# Fitting a minibinder to a hemerythrin-like domain

The site on this bacterial hemerythrin-like domain-containing protein poses a mixed chemical problem. Its helices present aromatic and aliphatic side chains beside polar amides and charged groups, so a binder must cover greasy surface without stranding polar atoms away from water.

Target sequence: MGKIIWSSAYSVQSAFIDHQHQILVGIVNDFNQAIARGEGMKTAYSILNRLIQYAEQHFRDEEKLMEIARYPAEQLQAHIREHEKLTEDIFRHGENWHSYGKEALPEIGRFLKEWLLDHILTSDMKYSKYVANVDDAFLSVR

Starting binder, 80 residues: MTKEERIKEMRELIFEMYIFIWRILRHAYKAKRKAKELKKNFPPKNEKALEEIEGLMDAAKELLRIADHLERELKKEEAQ

Predicted structure:
Amino acid sequence: MGKIIWSSAYSVQSAFIDHQHQILVGIVNDFNQAIARGEGMKTAYSILNRLIQYAEQHFRDEEKLMEIARYPAEQLQAHIREHEKLTEDIFRHGENWHSYGKEALPEIGRFLKEWLLDHILTSDMKYSKYVANVDDAFLSVR
Amino acid sequence: MTKEERIKEMRELIFEMYIFIWRILRHAYKAKRKAKELKKNFPPKNEKALEEIEGLMDAAKELLRIADHLERELKKEEAQ
């Protein structure tokens, strides 16, 4: 289970969102590399706190972009619910650390990698044709 | 107390800071979700609540920076 290597296959046709996805990939890779080096619970919490804070910002930007791009409202709500479920799942994994200790870290690392890739390759790809025509400059005024 | 014992105790406190930050973020996120649901019906009141919740998230970000700084300082002291 190696680190995620960014590929053009992950592009959703928005340079702005693709950059944020690459940052998320980097954070997930940092987590799994820290576990492989045996860096323990303190490092894991630091990285997961970074992940949650960045993911919150990314989801907000992504959802706003989809709305402005006129992504159908019903599908946008389903996408928002998927973001909420991911966030709850990450928090649930982190809450279990006191119960399971560092032995839970590899499971969390696998969950993060699988979720991120599946979300990008399936759910995010659905909006790519809508956002390809949106002027990224509008996001600078949020 | 020895230098090593002091460093170990400080690292445990920093670990507790990371856990506490995690719990703050969890509660702030739950509150943000609730405020967004209510904004649909009562926008002015809930927009102010969203601003306050984002302030809590920013404060958690600052606490995370402080925890990371303390960890780096302890690593320097340990290297002496």

All structures and outcomes here are computed, not measured. Each mutant changes one binder residue in the template, the best design so far, and is compared with that template.

## Along the binder's first helix

Would you expect Trp22Lys to help the binder engage the target?

Prediction: No, it should hinder engagement severely. Tryptophan lies against target Tyr45, Leu48, Asn49, Ile52, Ile90, Phe91 and Gly94, whereas the lysine mutant has no reliable pose. A flexible, charged chain probably cannot replace a broad ring on this largely nonpolar patch.

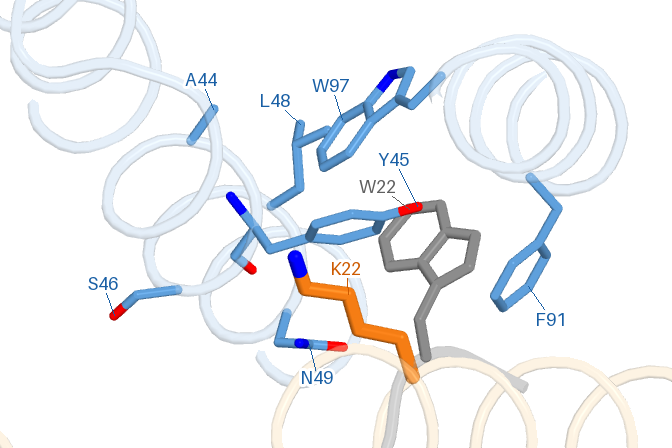
Trp22Lys overlaid on the template's pose near target Tyr45, Leu48 and Phe91, with the old side chain gray, the new orange and target residues blue. Each close-up shows one of several predicted models, with close polar atoms joined by dashes; the text follows the consensus of the predictions, so the two can differ.

Would the binder bind better or worse after Phe15Leu?

Prediction: Much better. Leucine touches the same target residues as phenylalanine: Met41, Lys42 and Tyr45. The backbone of binder Trp22 gains a hydrogen bond to target Asn49, so the smaller side chain may let the helix settle, though the contacts hardly explain so large a gain. This mutant becomes the template.

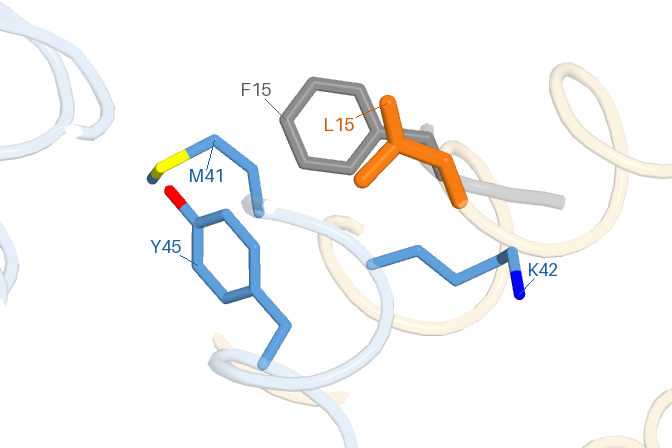
Phe15Leu with target Met41, Lys42 and Tyr45.

Does Trp22Phe reduce binding to the target?

Prediction: Yes, sharply. Phenylalanine retains part of the patch but loses target Asn49, Ile90 and Trp97, including the backbone hydrogen bond. Aromatic character alone seems insufficient without tryptophan's reach.

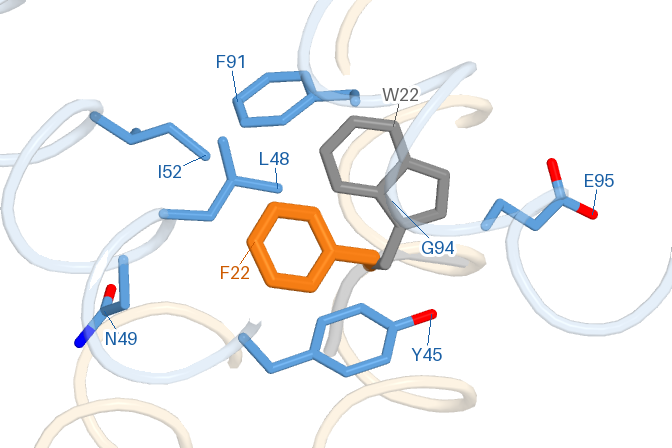
Trp22Phe, with the template overlaid on the mutant's pose, near target Tyr45, Leu48 and Phe91.

Is Leu25Asn harmful or helpful to the complex?

Prediction: Helpful. Asparagine keeps leucine's contacts with target Ile52, Gln53 and Phe91 and adds hydrogen bonds to Asn49 and Gln53. The backbone of binder Ala60 also bonds to target Gln53. An amide plausibly suits this spot because it can pair with the target's amides. The template now carries Phe15Leu and Leu25Asn.

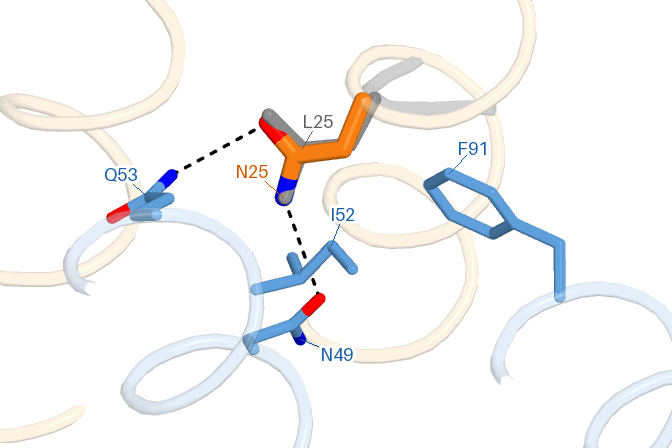
Leu25Asn with target Asn49, Ile52, Gln53 and Phe91.

## Around the target's Tyr45 and Asn49

Is Tyr18Glu expected to enhance or reduce affinity?

Prediction: It should reduce it greatly. Glutamate adds a hydrogen bond to target Asn49 but gives up tyrosine's packing against Lys42 and Tyr45, and binder Asn25 loses both hydrogen bonds. One new polar contact apparently cannot repay those losses.

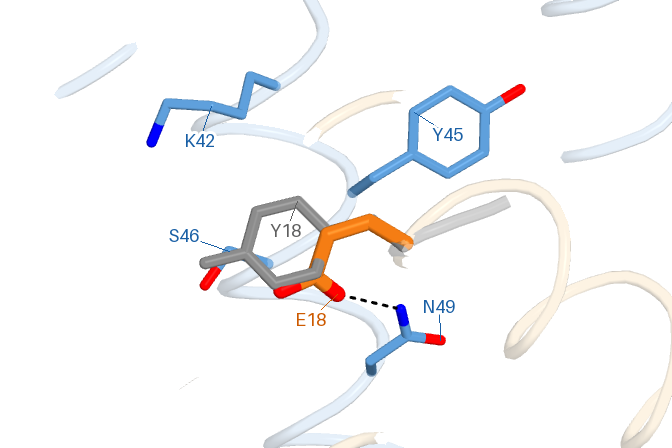
Tyr18Glu with target Lys42, Tyr45, Ser46 and Asn49.

Should Ile21Thr help the binder engage the target?

Prediction: No, it should hinder engagement. Threonine still touches target Asn49, while binder Leu64 loses target Arg50. A smaller, more polar residue may support the neighbouring helix less well, but the contacts offer little explanation.

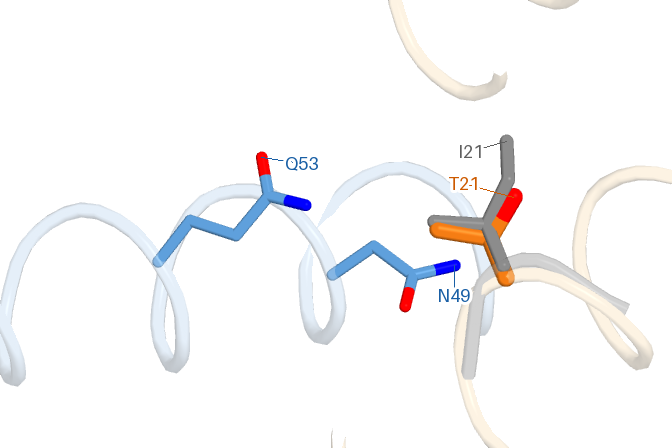
Ile21Thr with target Asn49 and Gln53.

Would binding be better or worse after Tyr18Trp?

Prediction: Far worse. Tryptophan keeps target Lys42 and Ser46 but misses Tyr45. Binder Asn25 loses its bond to target Asn49, and binder Glu71 no longer rests against target Lys42. The larger ring seems to fit this space poorly.

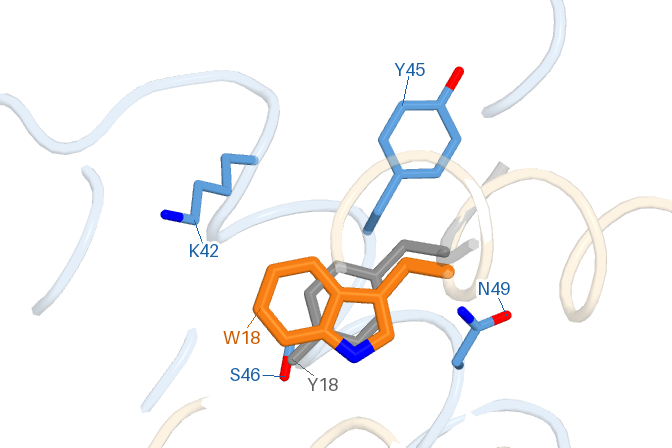
Tyr18Trp with target Lys42, Tyr45, Ser46 and Asn49.

Does Ile19Asn weaken binding?

Prediction: Yes, it weakens it. The mutation trades packing against target Tyr45 for a hydrogen bond to His98. Binder Trp22 also loses that tyrosine, and Asn25 loses both hydrogen bonds. Nonpolar cover here may help hold the neighbouring contacts in place.

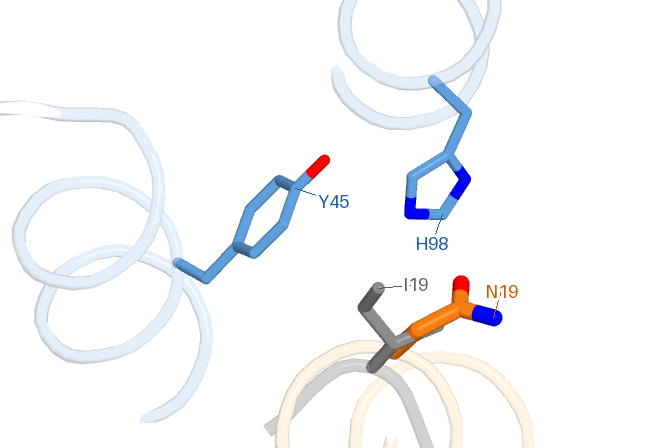
Ile19Asn with target Tyr45 and His98.

## The charged edge and the second helix

Is Tyr29Ile harmful or helpful to the complex?

Prediction: Neither; it is roughly neutral. Tyrosine contacts target Thr87, Glu88 and Phe91 and bonds to the backbone of Glu84. Isoleucine keeps only Phe91 but picks up Glu56, suggesting that this position has more than one workable fit. The template keeps tyrosine.

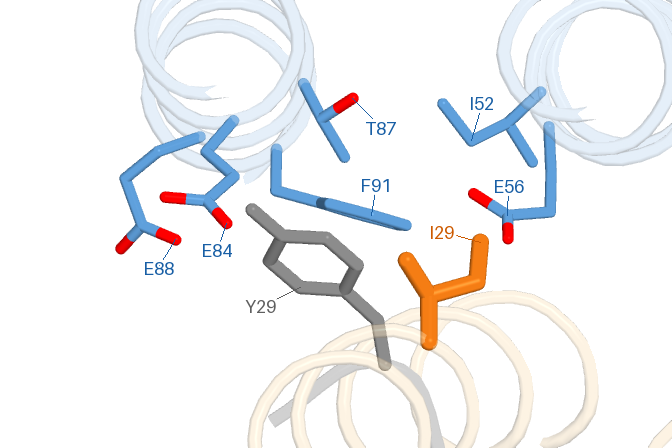
Tyr29Ile with target Glu56, Glu84, Thr87, Glu88 and Phe91.

Is Arg33Asp likely to raise or lower affinity?

Prediction: Neither. Salt bridges to target Glu84 and Glu88 disappear, and aspartate sits near the like charge of Glu84. Water may screen these charges, and new bonds from binder Tyr29 to the target backbone at Ile52 and Glu56 may compensate. Arginine stays.

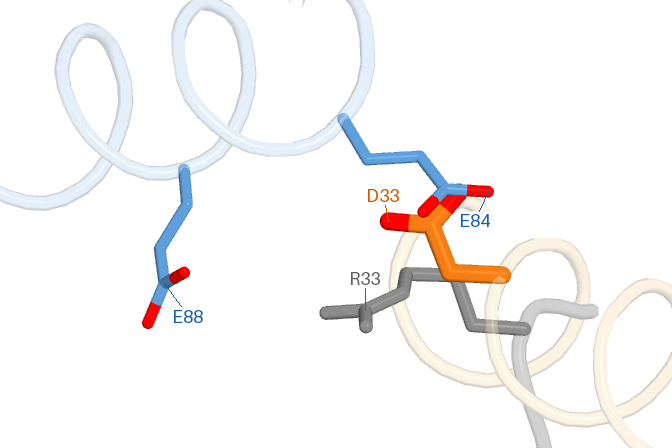
Arg33Asp with target Glu84 and Glu88.

Would you expect Ala60Tyr to aid engagement?

Prediction: No, it should hinder it. The backbone bond to target Gln53 persists, but the ring adds no target contact, and binder Asn25 loses its bond to target Asn49. The bulk may disturb this polar cluster, despite contacts gained elsewhere.

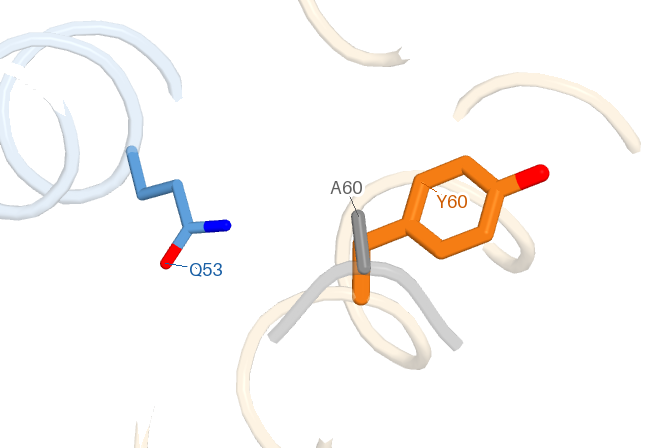
Ala60Tyr with target Gln53.

## The aromatic patch and its borders

Would the binder hold the target better or worse after Trp22Met?

Prediction: Worse. Methionine keeps target Tyr45, Phe91 and Gly94 and reaches Ile52 and Glu95, but loses Leu48 and Ile90. Binder Asn25 loses both hydrogen bonds. A flexible nonpolar chain seems only a partial substitute for the rigid double ring.

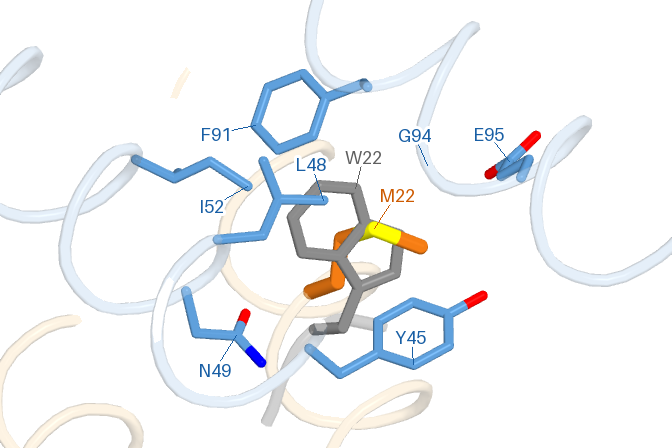
Trp22Met with target Tyr45, Leu48, Ile52 and Phe91.

Does Tyr18Thr reduce binding?

Prediction: Yes, heavily. Threonine retains target Tyr45 and Ser46 but not Lys42, and binder Asn25 and Ala60 both lose their bonds to target Gln53. Touching Tyr45 is apparently not enough without tyrosine's full span.

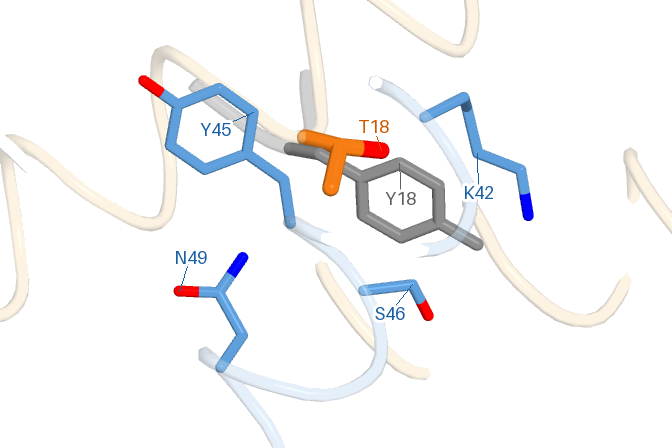
Tyr18Thr with target Lys42, Tyr45, Ser46 and Asn49.

Is Lys32Arg harmful or helpful?

Prediction: Neither; it is about neutral. Lysine's salt bridge to target Glu56 is lost, and arginine rests against the similarly charged target Arg60. That bridge probably contributes little, and the template keeps lysine.

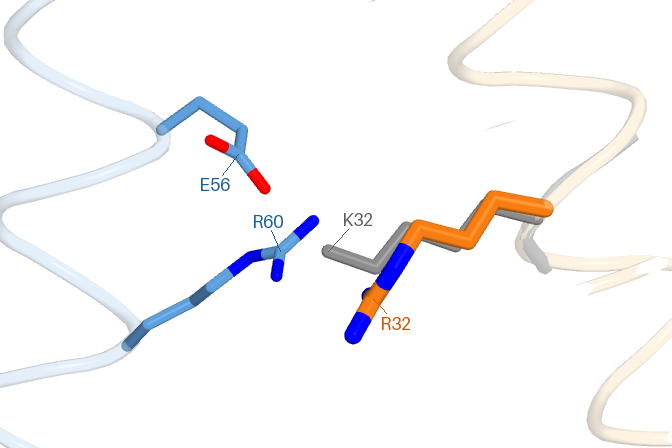
Lys32Arg with target Glu56 and Arg60.

Is Arg33Tyr expected to enhance or reduce affinity?

Prediction: Neither. Tyrosine lies against target Glu84 in place of arginine's bridges to Glu84 and Glu88. With positive, negative and aromatic residues faring alike, this position appears permissive. The template is unchanged.

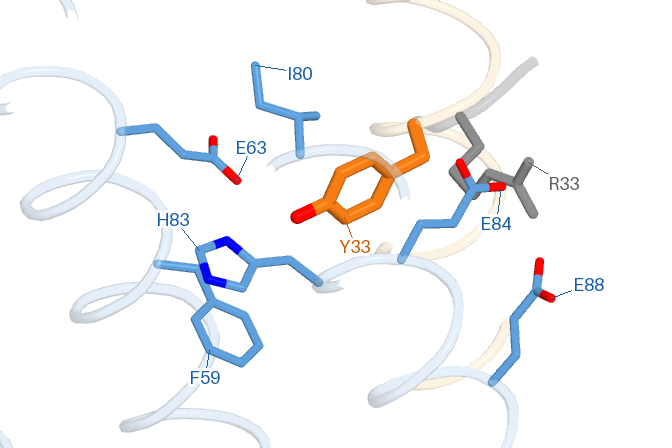
Arg33Tyr with target His83, Glu84 and Glu88.

Would you expect Tyr18Arg to help engagement?

Prediction: No, it should hinder it severely. The binder adopts a different pose, in which arginine bonds to target Asn49 and touches Gln53, abandoning Lys42, Tyr45 and Ser46. Losing the ring and bringing positive charge near target Lys42 could both disfavor the original arrangement.

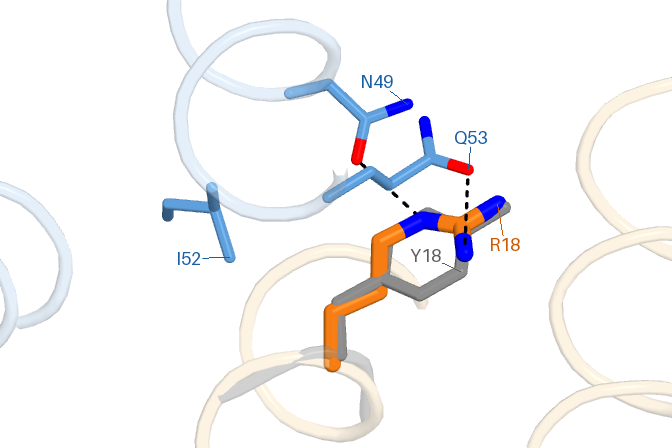
Tyr18Arg, with the template overlaid on the mutant's pose, near target Asn49, Ile52 and Gln53.

Would binding be better or worse after Trp22Gln?

Prediction: Much worse. Glutamine keeps the backbone bond to target Asn49 but packs only against Gly94, and binder Asn25 loses both hydrogen bonds. A slim polar chain probably leaves too much of the nonpolar patch uncovered.

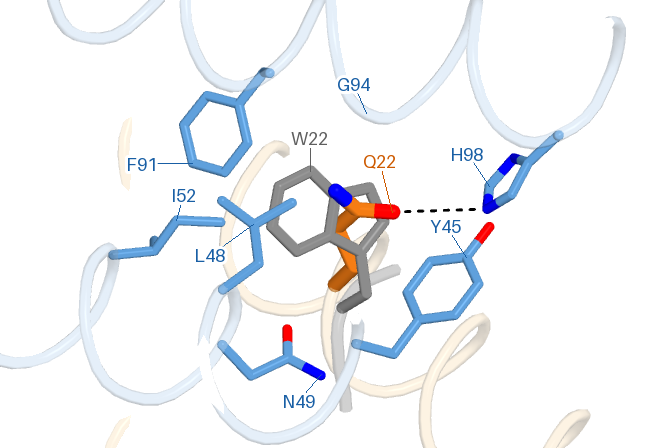
Trp22Gln with target Tyr45, Leu48, Asn49, Phe91 and Gly94.

## What this target wants from a binder

The best design carries Phe15Leu and Leu25Asn. It is predicted to bind far better than the start, with a confidently modelled interface.

Final binder: MTKEERIKEMRELILEMYIFIWRINRHAYKAKRKAKELKKNFPPKNEKALEEIEGLMDAAKELLRIADHLERELKKEEAQ

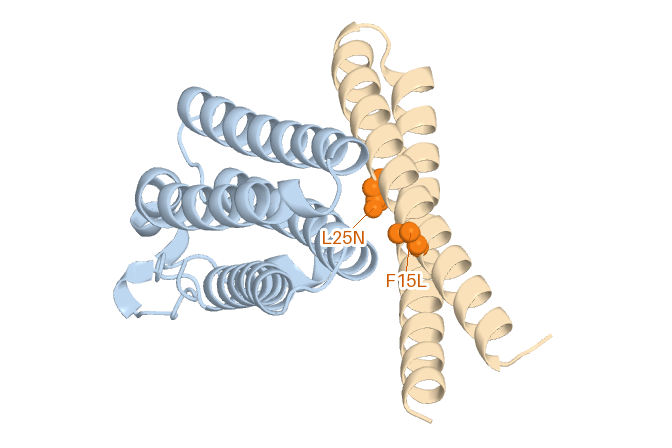
The final complex, with the target pale blue, the binder pale orange and side chains that differ from the start as orange spheres.

The predictions favor an interface built on two binder rings: Trp22 over the target patch around Tyr45, Leu48, Ile90 and Phe91, and Tyr18 across target Lys42, Tyr45 and Ser46. Every replacement tried at either position fares worse, even another aromatic.

Around these rings, they favor leucine over phenylalanine at binder position 15, isoleucine over polar residues at 19 and 21, and alanine over tyrosine at 60. At 25 they favor asparagine, whose amide pairs with target Asn49 and Gln53. Many weaker mutants lose one or both of those bonds, even when the mutation lies some distance away.

Binder positions 29, 32 and 33 tolerate the changes tried, and their salt bridges and hydrogen bonds seem individually dispensable. The predictions argue against resizing the central rings, placing charge at 18 or 22, or trading packing against target Tyr45 for an isolated hydrogen bond.